Q: The target is the phage PhiH1 repressor protein, with this sequence: MKPADTYILEFMAQTQAKLKPASIALNVPYSPNWVGQRCRELAKRGLLEHDSENGAYTITENGISVAEREIDAGELEDDGDEE

The starting binder is this nanobody, numbered sequentially along its chain: EVQLVESGGGLVQPGGSLRLSCAASGVIRSNTAWGWFRQAPGKGREFVATHITYDGDIRTNYADSVKGRFTISRDNAGNSVYLQMNSLRAEDTAVYYCLFMQLLGGYYPFGKAYWGQGTQVTVSS

Co-folded model of the target and the binder:
């Protein structure tokens, strides 16, 4: 996975919206062209779903699972989240 | 832990204006992502606007359908976000949700997302 993939998956999982790459790029620190390339790759891996009618993407169940792992790791801050 | 309180929704005529507010309680660090999303009856959740602050840099972004009519802003203290909605149309009718994410340092772009309860905006003649 590339660094941009984490930003994309986290944003898509937290919003659970249907978004075009250009809209995603407005909300992550990467160019629209790079976001578009990564969205195509993430869809090949089954982490995003492509709606070809609209040129938009939604997150899949597998994509949500990956994003939740990345979000949980980012939230750990050594405070213990086992409670 | 962050709790969000939304307000400002209501019934308005086409061409009218509303200002939505979302206030966060709790500790908020300087790097933030605020957003407004909306969900109309029978449709999925739609992006409306974001306000991102990262290391002093501020970005605001809008969906094409609202660009030029809506403005997202944040107060000086950074604990509230607003959506000024002008030239409202029937298609703007939706429940509007405030989103807040604390941006983490390094390569962790977003902390846990917090959502408001939603505020109804109805545009009807």
């Amino acid at each position: 996975m590339k660094p941009a993939d984490t930003y994309i998956l986290e944003f898509m999982a937290q919003t659970q919206a249907k978004l075009k790459p250009a809209s995603i790029a407005l909300n992550v620190p990467y160019s629209p062209n790079w976001v578009g390339q990564r969205c195509r790759e993430l869809a090949k891996r089954g982490l995003l779903e492509h709606d070809s009618e609209n040129g938009a993407y939604t997150i899949t169940e597998n994509g949500i699972s990956v994003a939740e792992r990345e979000i949980d790791a980012g939230e750990l801050e050594d405070d213990g989240d086992e409670e | 832990e962050v709790q969000l309180v939304e307000s400002g929704g209501g019934l308005v005529q086409p061409g009218g204006s509303l200002r939505l507010s979302c206030a966060a309680s709790g500790v908020i660090r300087s790097n933030t992502a605020w957003g407004w999303f909306r969900q109309a009856p029978g449709k999925g959740r739609e992006f409306v606007a974001t306000h991102i602050t990262y290391d002093g840099d501020i970005r605001t972004n809008y969906a094409d359908s609202v660009k030029g009519r809506f403005t997202i802003s944040r107060d000086n203290a950074g604990n509230s976000v607003y959506l000024q909605m002008n030239s409202l149309r029937a298609e703007d009718t939706a429940v509007y949700y405030c989103l807040f994410m604390q941006l983490l340092g390094g390569y962790y772009p977003f902390g846990k997302a917090y959502w408001g309860q939603g505020t109804q905006v109805t545009v009807s003649s």

All structures and binding effects discussed here are predicted by computation, and none is a laboratory measurement.

I need a mutant at least as good as the parent sequence, meaning the best design so far. Is G111→R in the nanobody's CDR3 predicted to clear that bar?

A: No, it falls short. G111 hydrogen-bonds through its backbone to the target's Q14, whereas the arginine mutant has no reliable placement on the target. Glycine takes little room and allows unusual backbone angles, and the loop may need either property here.

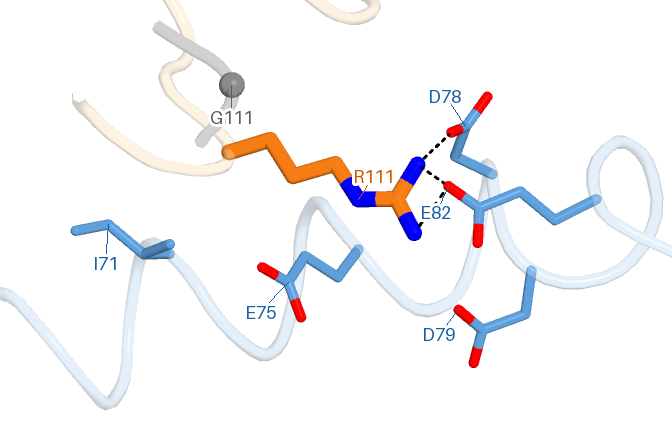
G111→R near target I71, E75 and D78, with the old side chain gray, the new one orange and target residues blue. Here and below, any dashes link polar atoms that lie close in one sampled model; a bond that most other predictions lack is treated as absent in the text.

Q: What is the expected binding outcome of A113→L relative to the parent sequence?

A: Likely impaired. A113, also in CDR3, rests its methyl group against target Q14. With leucine, the binding geometry becomes uncertain, perhaps because the larger side chain cannot fit so close to the target's helix.

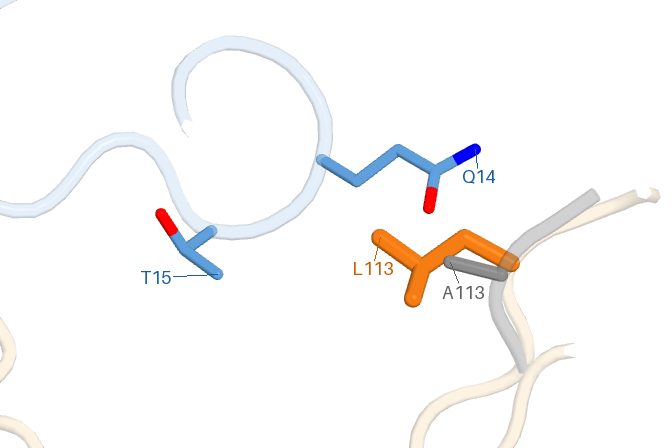
A113→L laid onto the parent's pose, beside target Q14 and T15.

Q: Is predicted binding lower or higher after Y108→L?

A: Lower. This CDR3 tyrosine lies against target G74, where the lack of a side chain leaves the helix surface exposed. The leucine mutant finds no convincing arrangement. A branched, purely hydrophobic group may be a poor match for this largely acidic area.

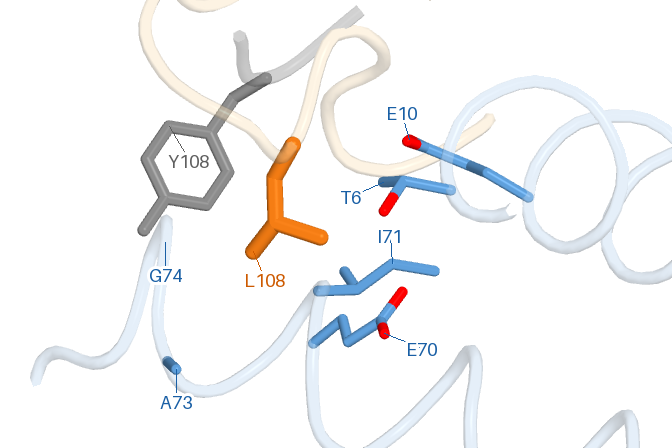
Y108→L with target E10, E70 and G74.

Q: Is A113→I a predicted upgrade or downgrade?

A: A downgrade. Alanine's contact with target Q14 again gives way to an uncertain complex. Leucine and isoleucine branch at different points yet both fare worse, which suggests that their shared bulk is the problem.

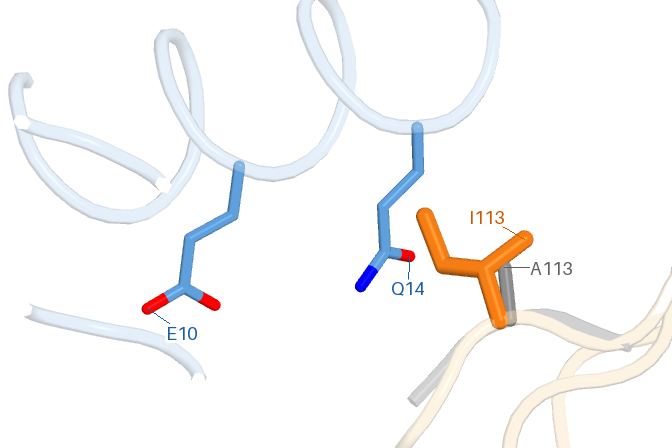
A113→I laid onto the parent's pose, near target E10 and Q14.

Q: Is Q102→K + Y108→S expected to be at least as good as the parent sequence?

A: Yes, and it surpasses it. In CDR3, position 102 makes no consistent target contact as either glutamine or lysine. Position 108 trades tyrosine's packing on target G74 for serine's hydrogen bonds to target E10 and the backbone of E70, linking two helices. The binder's F110 also gains packing against target Y7 and E10.

A small hydroxyl seems well suited to this polar spot, though the lysine could contribute too, and the two changes cannot be separated. Both enter the parent sequence.

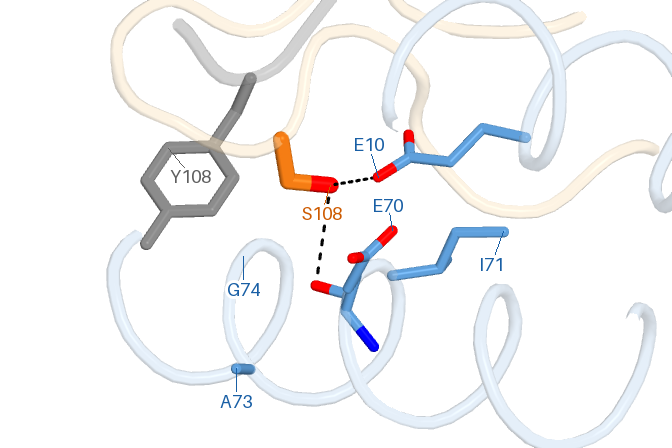
Y108→S with target E10, E70 and G74.

Q: What binding outcome is expected for K112→N?

A: Likely much impaired. K112 in CDR3 makes a backbone hydrogen bond to target E75, and the mutant cannot be positioned with any confidence. Asparagine has the same backbone groups, so that bond alone does not explain the result. Losing a positive charge near an acidic helix may matter.

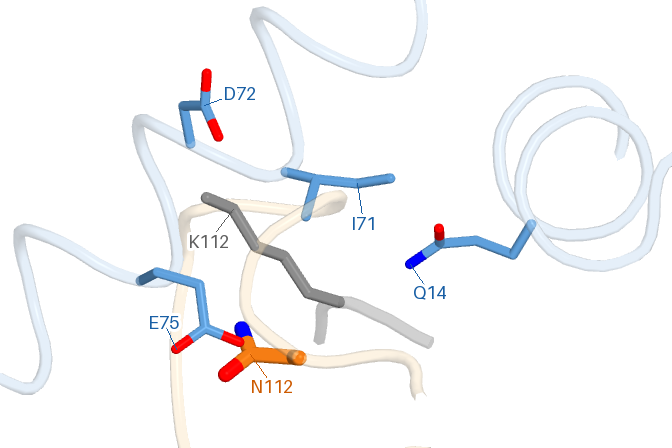
K112→N laid onto the parent's pose, with target Q14, D72 and E75.

Q: Does K112→Y make modelled binding lower or higher?

A: Much lower. There is no dependable model in which to look for the backbone bond to target E75. A short amide and a large aromatic ring both do badly here, consistent with a need for lysine's charge or its long, flexible shape.

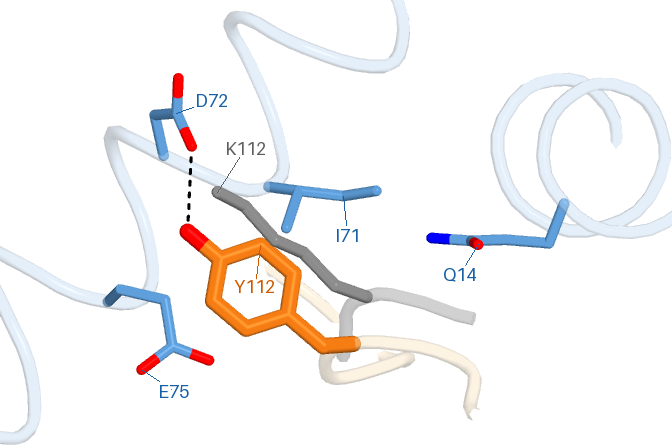
K112→Y beside target I71, D72 and E75.

Q: For predicted binding, is L99→V + F110→P an upgrade or a downgrade?

A: A large downgrade, with no well-defined complex. Both positions are in CDR3. L99 only grazes target T15, but F110 packs against target Y7, E10 and F11 and makes a backbone hydrogen bond to E10. Proline removes the aromatic ring and cannot donate a backbone hydrogen bond. That makes it the likelier cause, although valine may share the blame.

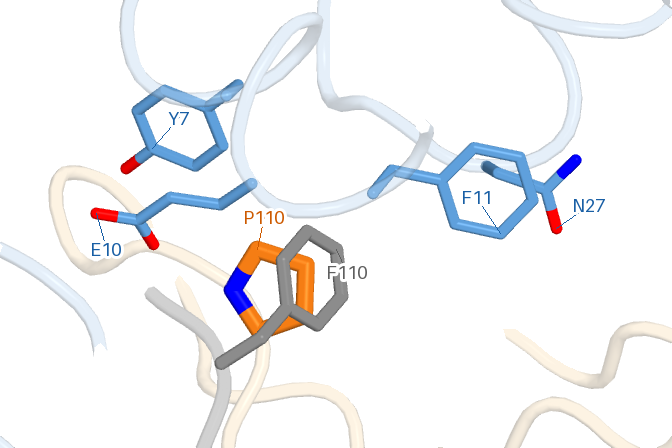
F110→P among target Y7, E10 and F11.

Q: Is S108→R predicted to match or beat the parent sequence?

A: No, it falls short. Serine's hydrogen bonds to target E10 and the E70 backbone disappear, and arginine lies against G74, as tyrosine does in the starting design. The binder's F47 gains a contact with target L19, but the net result is still worse. Arginine forms no salt bridge despite the nearby glutamates, so a short hydrogen-bonding group appears more useful here than positive charge.

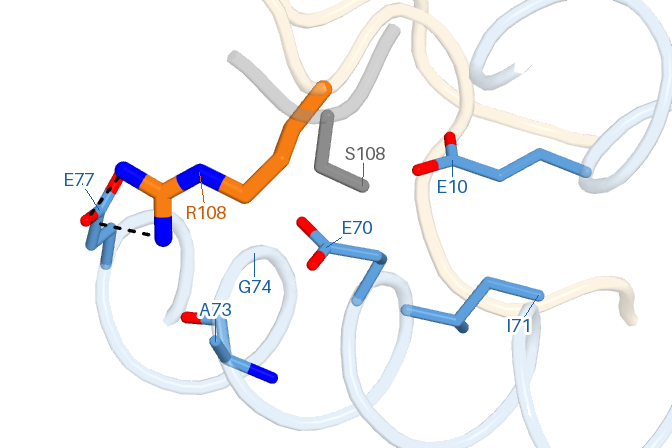
S108→R with target E10, E70, G74 and E77.

Q: How is T50→S expected to compare in binding?

A: Likely comparable. Both residues carry a hydroxyl, and this CDR2 position keeps its hydrogen bond to target N27, so threonine's methyl group seems dispensable. Elsewhere, the binder's F47 gains packing on target N27 and its F110 on target V28, while its S108 loses the bond to the target's E70 backbone. The parent sequence keeps threonine.

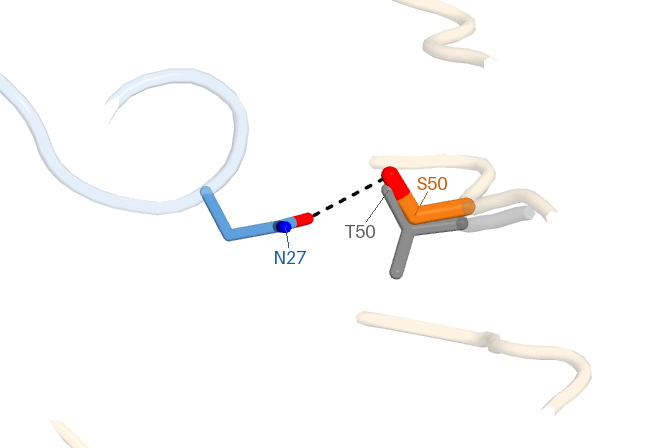
T50→S beside target N27.

Q: Is computed binding lower or higher after R59→F?

A: Much lower. R59 in CDR2 makes only glancing contact with target L26, yet with phenylalanine the nanobody has no clear docking position. So light a contact does not account for the size of the loss. Arginine's polarity or its support of the loop may be involved.

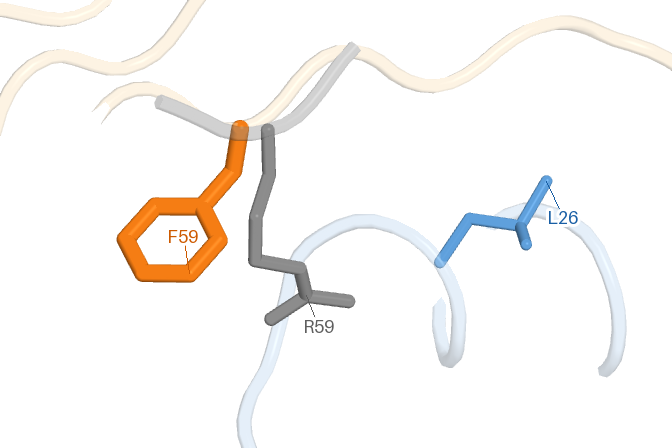
R59→F near target L26.

Q: Is L99→A + A113→G an expected upgrade or downgrade?

A: A large downgrade, and the mutant's placement is unresolved. In the parent, L99 brushes target T15, while A113 packs against target Q14 and hydrogen-bonds to it through the backbone. Glycine removes the packing methyl and loosens the chain, and shortening L99 might leave a gap at the base of CDR3. Either could be responsible.

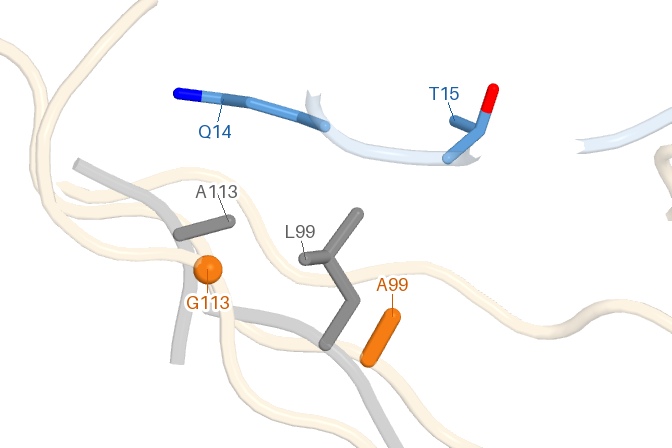
L99→A + A113→G with target Q14 and T15.

Q: I need to at least equal the parent sequence. Is Y107→F + F110→K predicted to do so?

A: No, it falls far short, without a trustworthy bound structure. Y107 in CDR3 lightly touches target T6, E70 and E77, and phenylalanine takes away only its hydroxyl. The more drastic change is at 110, where a charged chain replaces the ring that packs on target Y7, E10 and F11. That aromatic patch probably prefers a ring, but this pair does not isolate the effect.

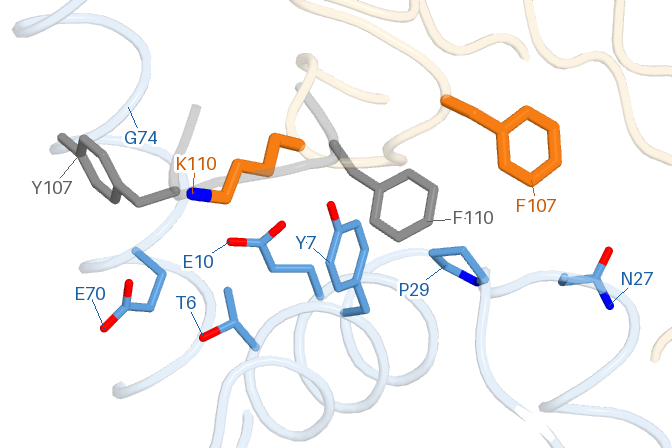
Y107→F + F110→K with target T6, Y7, E10 and E70.

Q: What is the expected binding outcome of L104→R?

A: Likely improved. Leucine at this CDR3 position packs on target G74. Arginine keeps that contact, adds packing on target D78 and forms salt bridges with E75 and D78. Its long chain can apparently stay against the helix while its positive tip reaches the carboxylates. R104 joins the parent sequence.

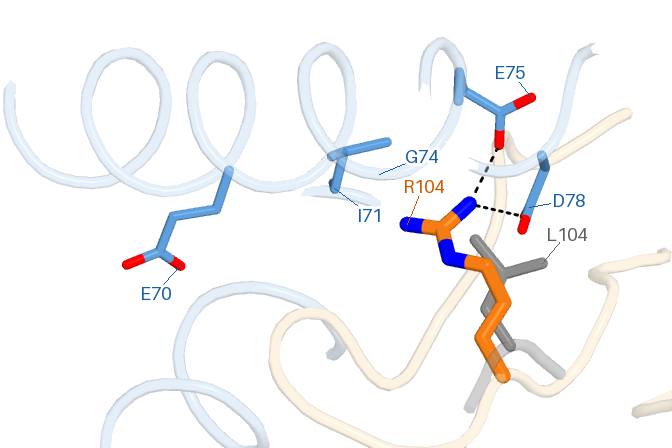
L104→R with target G74, E75 and D78.

Q: Does I58→V leave predicted binding lower or higher?

A: Neither; it is essentially the same. This CDR2 position has no lasting contact with the target before or after, and valine is a similar branched hydrophobic residue, one carbon smaller. The parent sequence retains isoleucine.

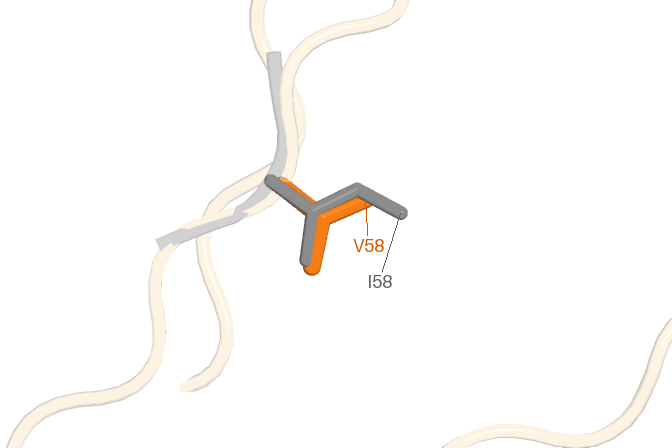
I58→V, with no target residue close enough to be drawn.

Q: Is L99→V + S108→Y a modelled upgrade or downgrade?

A: A large downgrade, with the binding mode left in doubt. Tyrosine replaces the serine that hydrogen-bonds to target E10 and the E70 backbone, and its hydroxyl sits much farther from the main chain. L99 merely skims target T15. Still, every mutant that shortens L99 does very poorly, so it may support the loop, although each of those mutants has a second substitution.

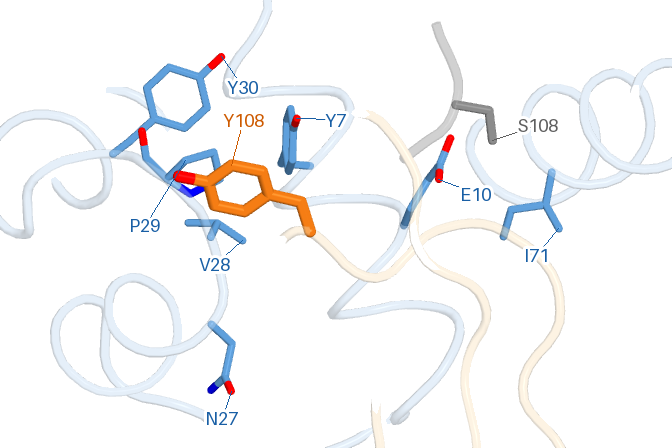
S108→Y laid onto the parent's pose, with target Y7, E10, N27 and V28.

Q: Is Y107→W + S108→P expected to hold up against the parent sequence?

A: No, it falls well below it, and no credible complex emerges. Y107 now packs on target E70, and tryptophan needs more room there. Proline removes the hydroxyl of S108, the residue that bonds to target E10 and E70, and also restricts the backbone. Either change could disturb this part of CDR3.

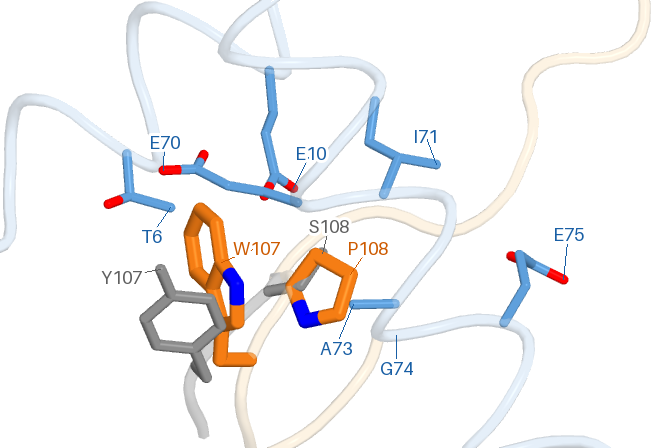
Y107→W + S108→P laid onto the parent's pose, with target T6, E10, E70 and G74.

Q: What binding outcome is expected for A33→L?

A: Likely much improved. Alanine at this CDR1 position has no regular contact with the target, whereas leucine just reaches target F11 and N27. These faint contacts hardly explain so large a gain. Leucine may fill spare space between the two regions or steady the nanobody's own loops. It is carried into the parent sequence.

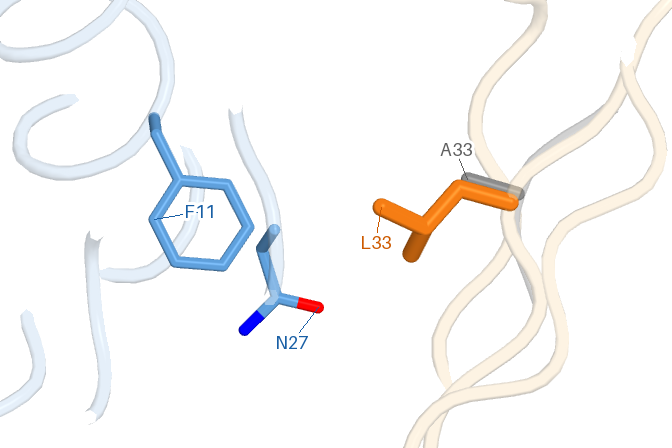
A33→L near target F11 and N27.

Q: Is predicted binding lower or higher after R104→Q?

A: Lower. Arginine packs on target G74 and forms salt bridges with E75 and D78, while the shorter, neutral glutamine keeps no consistent contact. Since arginine also outperforms leucine, the position seems to reward reach and positive charge together. R104 stays.

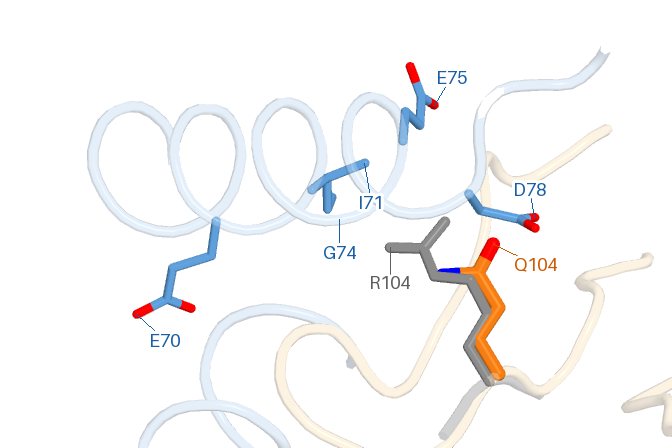
R104→Q with target G74, E75 and D78.

Q: Which design is best overall?

A: The one carrying A33→L + Q102→K + L104→R + Y108→S, which is predicted to bind far better than the starting nanobody and has a confidently modelled interface. Its sequence is: EVQLVESGGGLVQPGGSLRLSCAASGVIRSNTLWGWFRQAPGKGREFVATHITYDGDIRTNYADSVKGRFTISRDNAGNSVYLQMNSLRAEDTAVYYCLFMKLRGGYSPFGKAYWGQGTQVTVSS

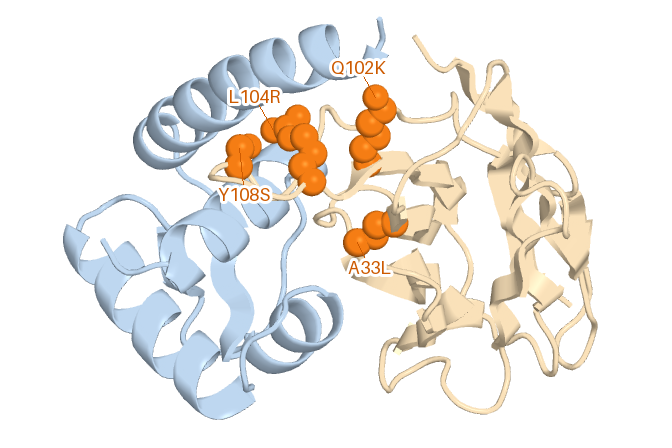
The whole final complex, with the target pale blue, the binder pale orange and side chains that differ from the start as orange spheres.

Q: What does this target want from a binder?

A: The predictions favor a CDR3 that spans two target helices, one running from T6 to T15 and the acidic one from E70 to D78. On the first, the binder's aromatic F110 covers target Y7, E10 and F11 and reaches over to V28, with the binder's P109 and M101 packing alongside. Target Q14 is a hydrogen-bonding hub for the binder's G111, A113 and W115, and the small residues at 111 and 113 look best left as they are.

Toward the acidic helix, the models favor a short hydroxyl at 108, linking target E10 and E70, and a long positive side chain at 104, pairing with target E75 and D78. They also favor keeping lysine at 112.

Outside CDR3, the target's L26 and N27 are held by the binder's F47, T50, R59 and N61, and either threonine or serine serves at 50. Leucine is strongly preferred to alanine at 33. The framework's F37 and R45 meet the target around T15, A17 and K18.

The predictions argue against bulk at 111 or 113, leucine or arginine at 108, neutral replacements at 104 or 112, and phenylalanine at 59. With less certainty, because the substitutions come in pairs, they also discourage removing the ring of F110, putting proline at 108 and shortening L99.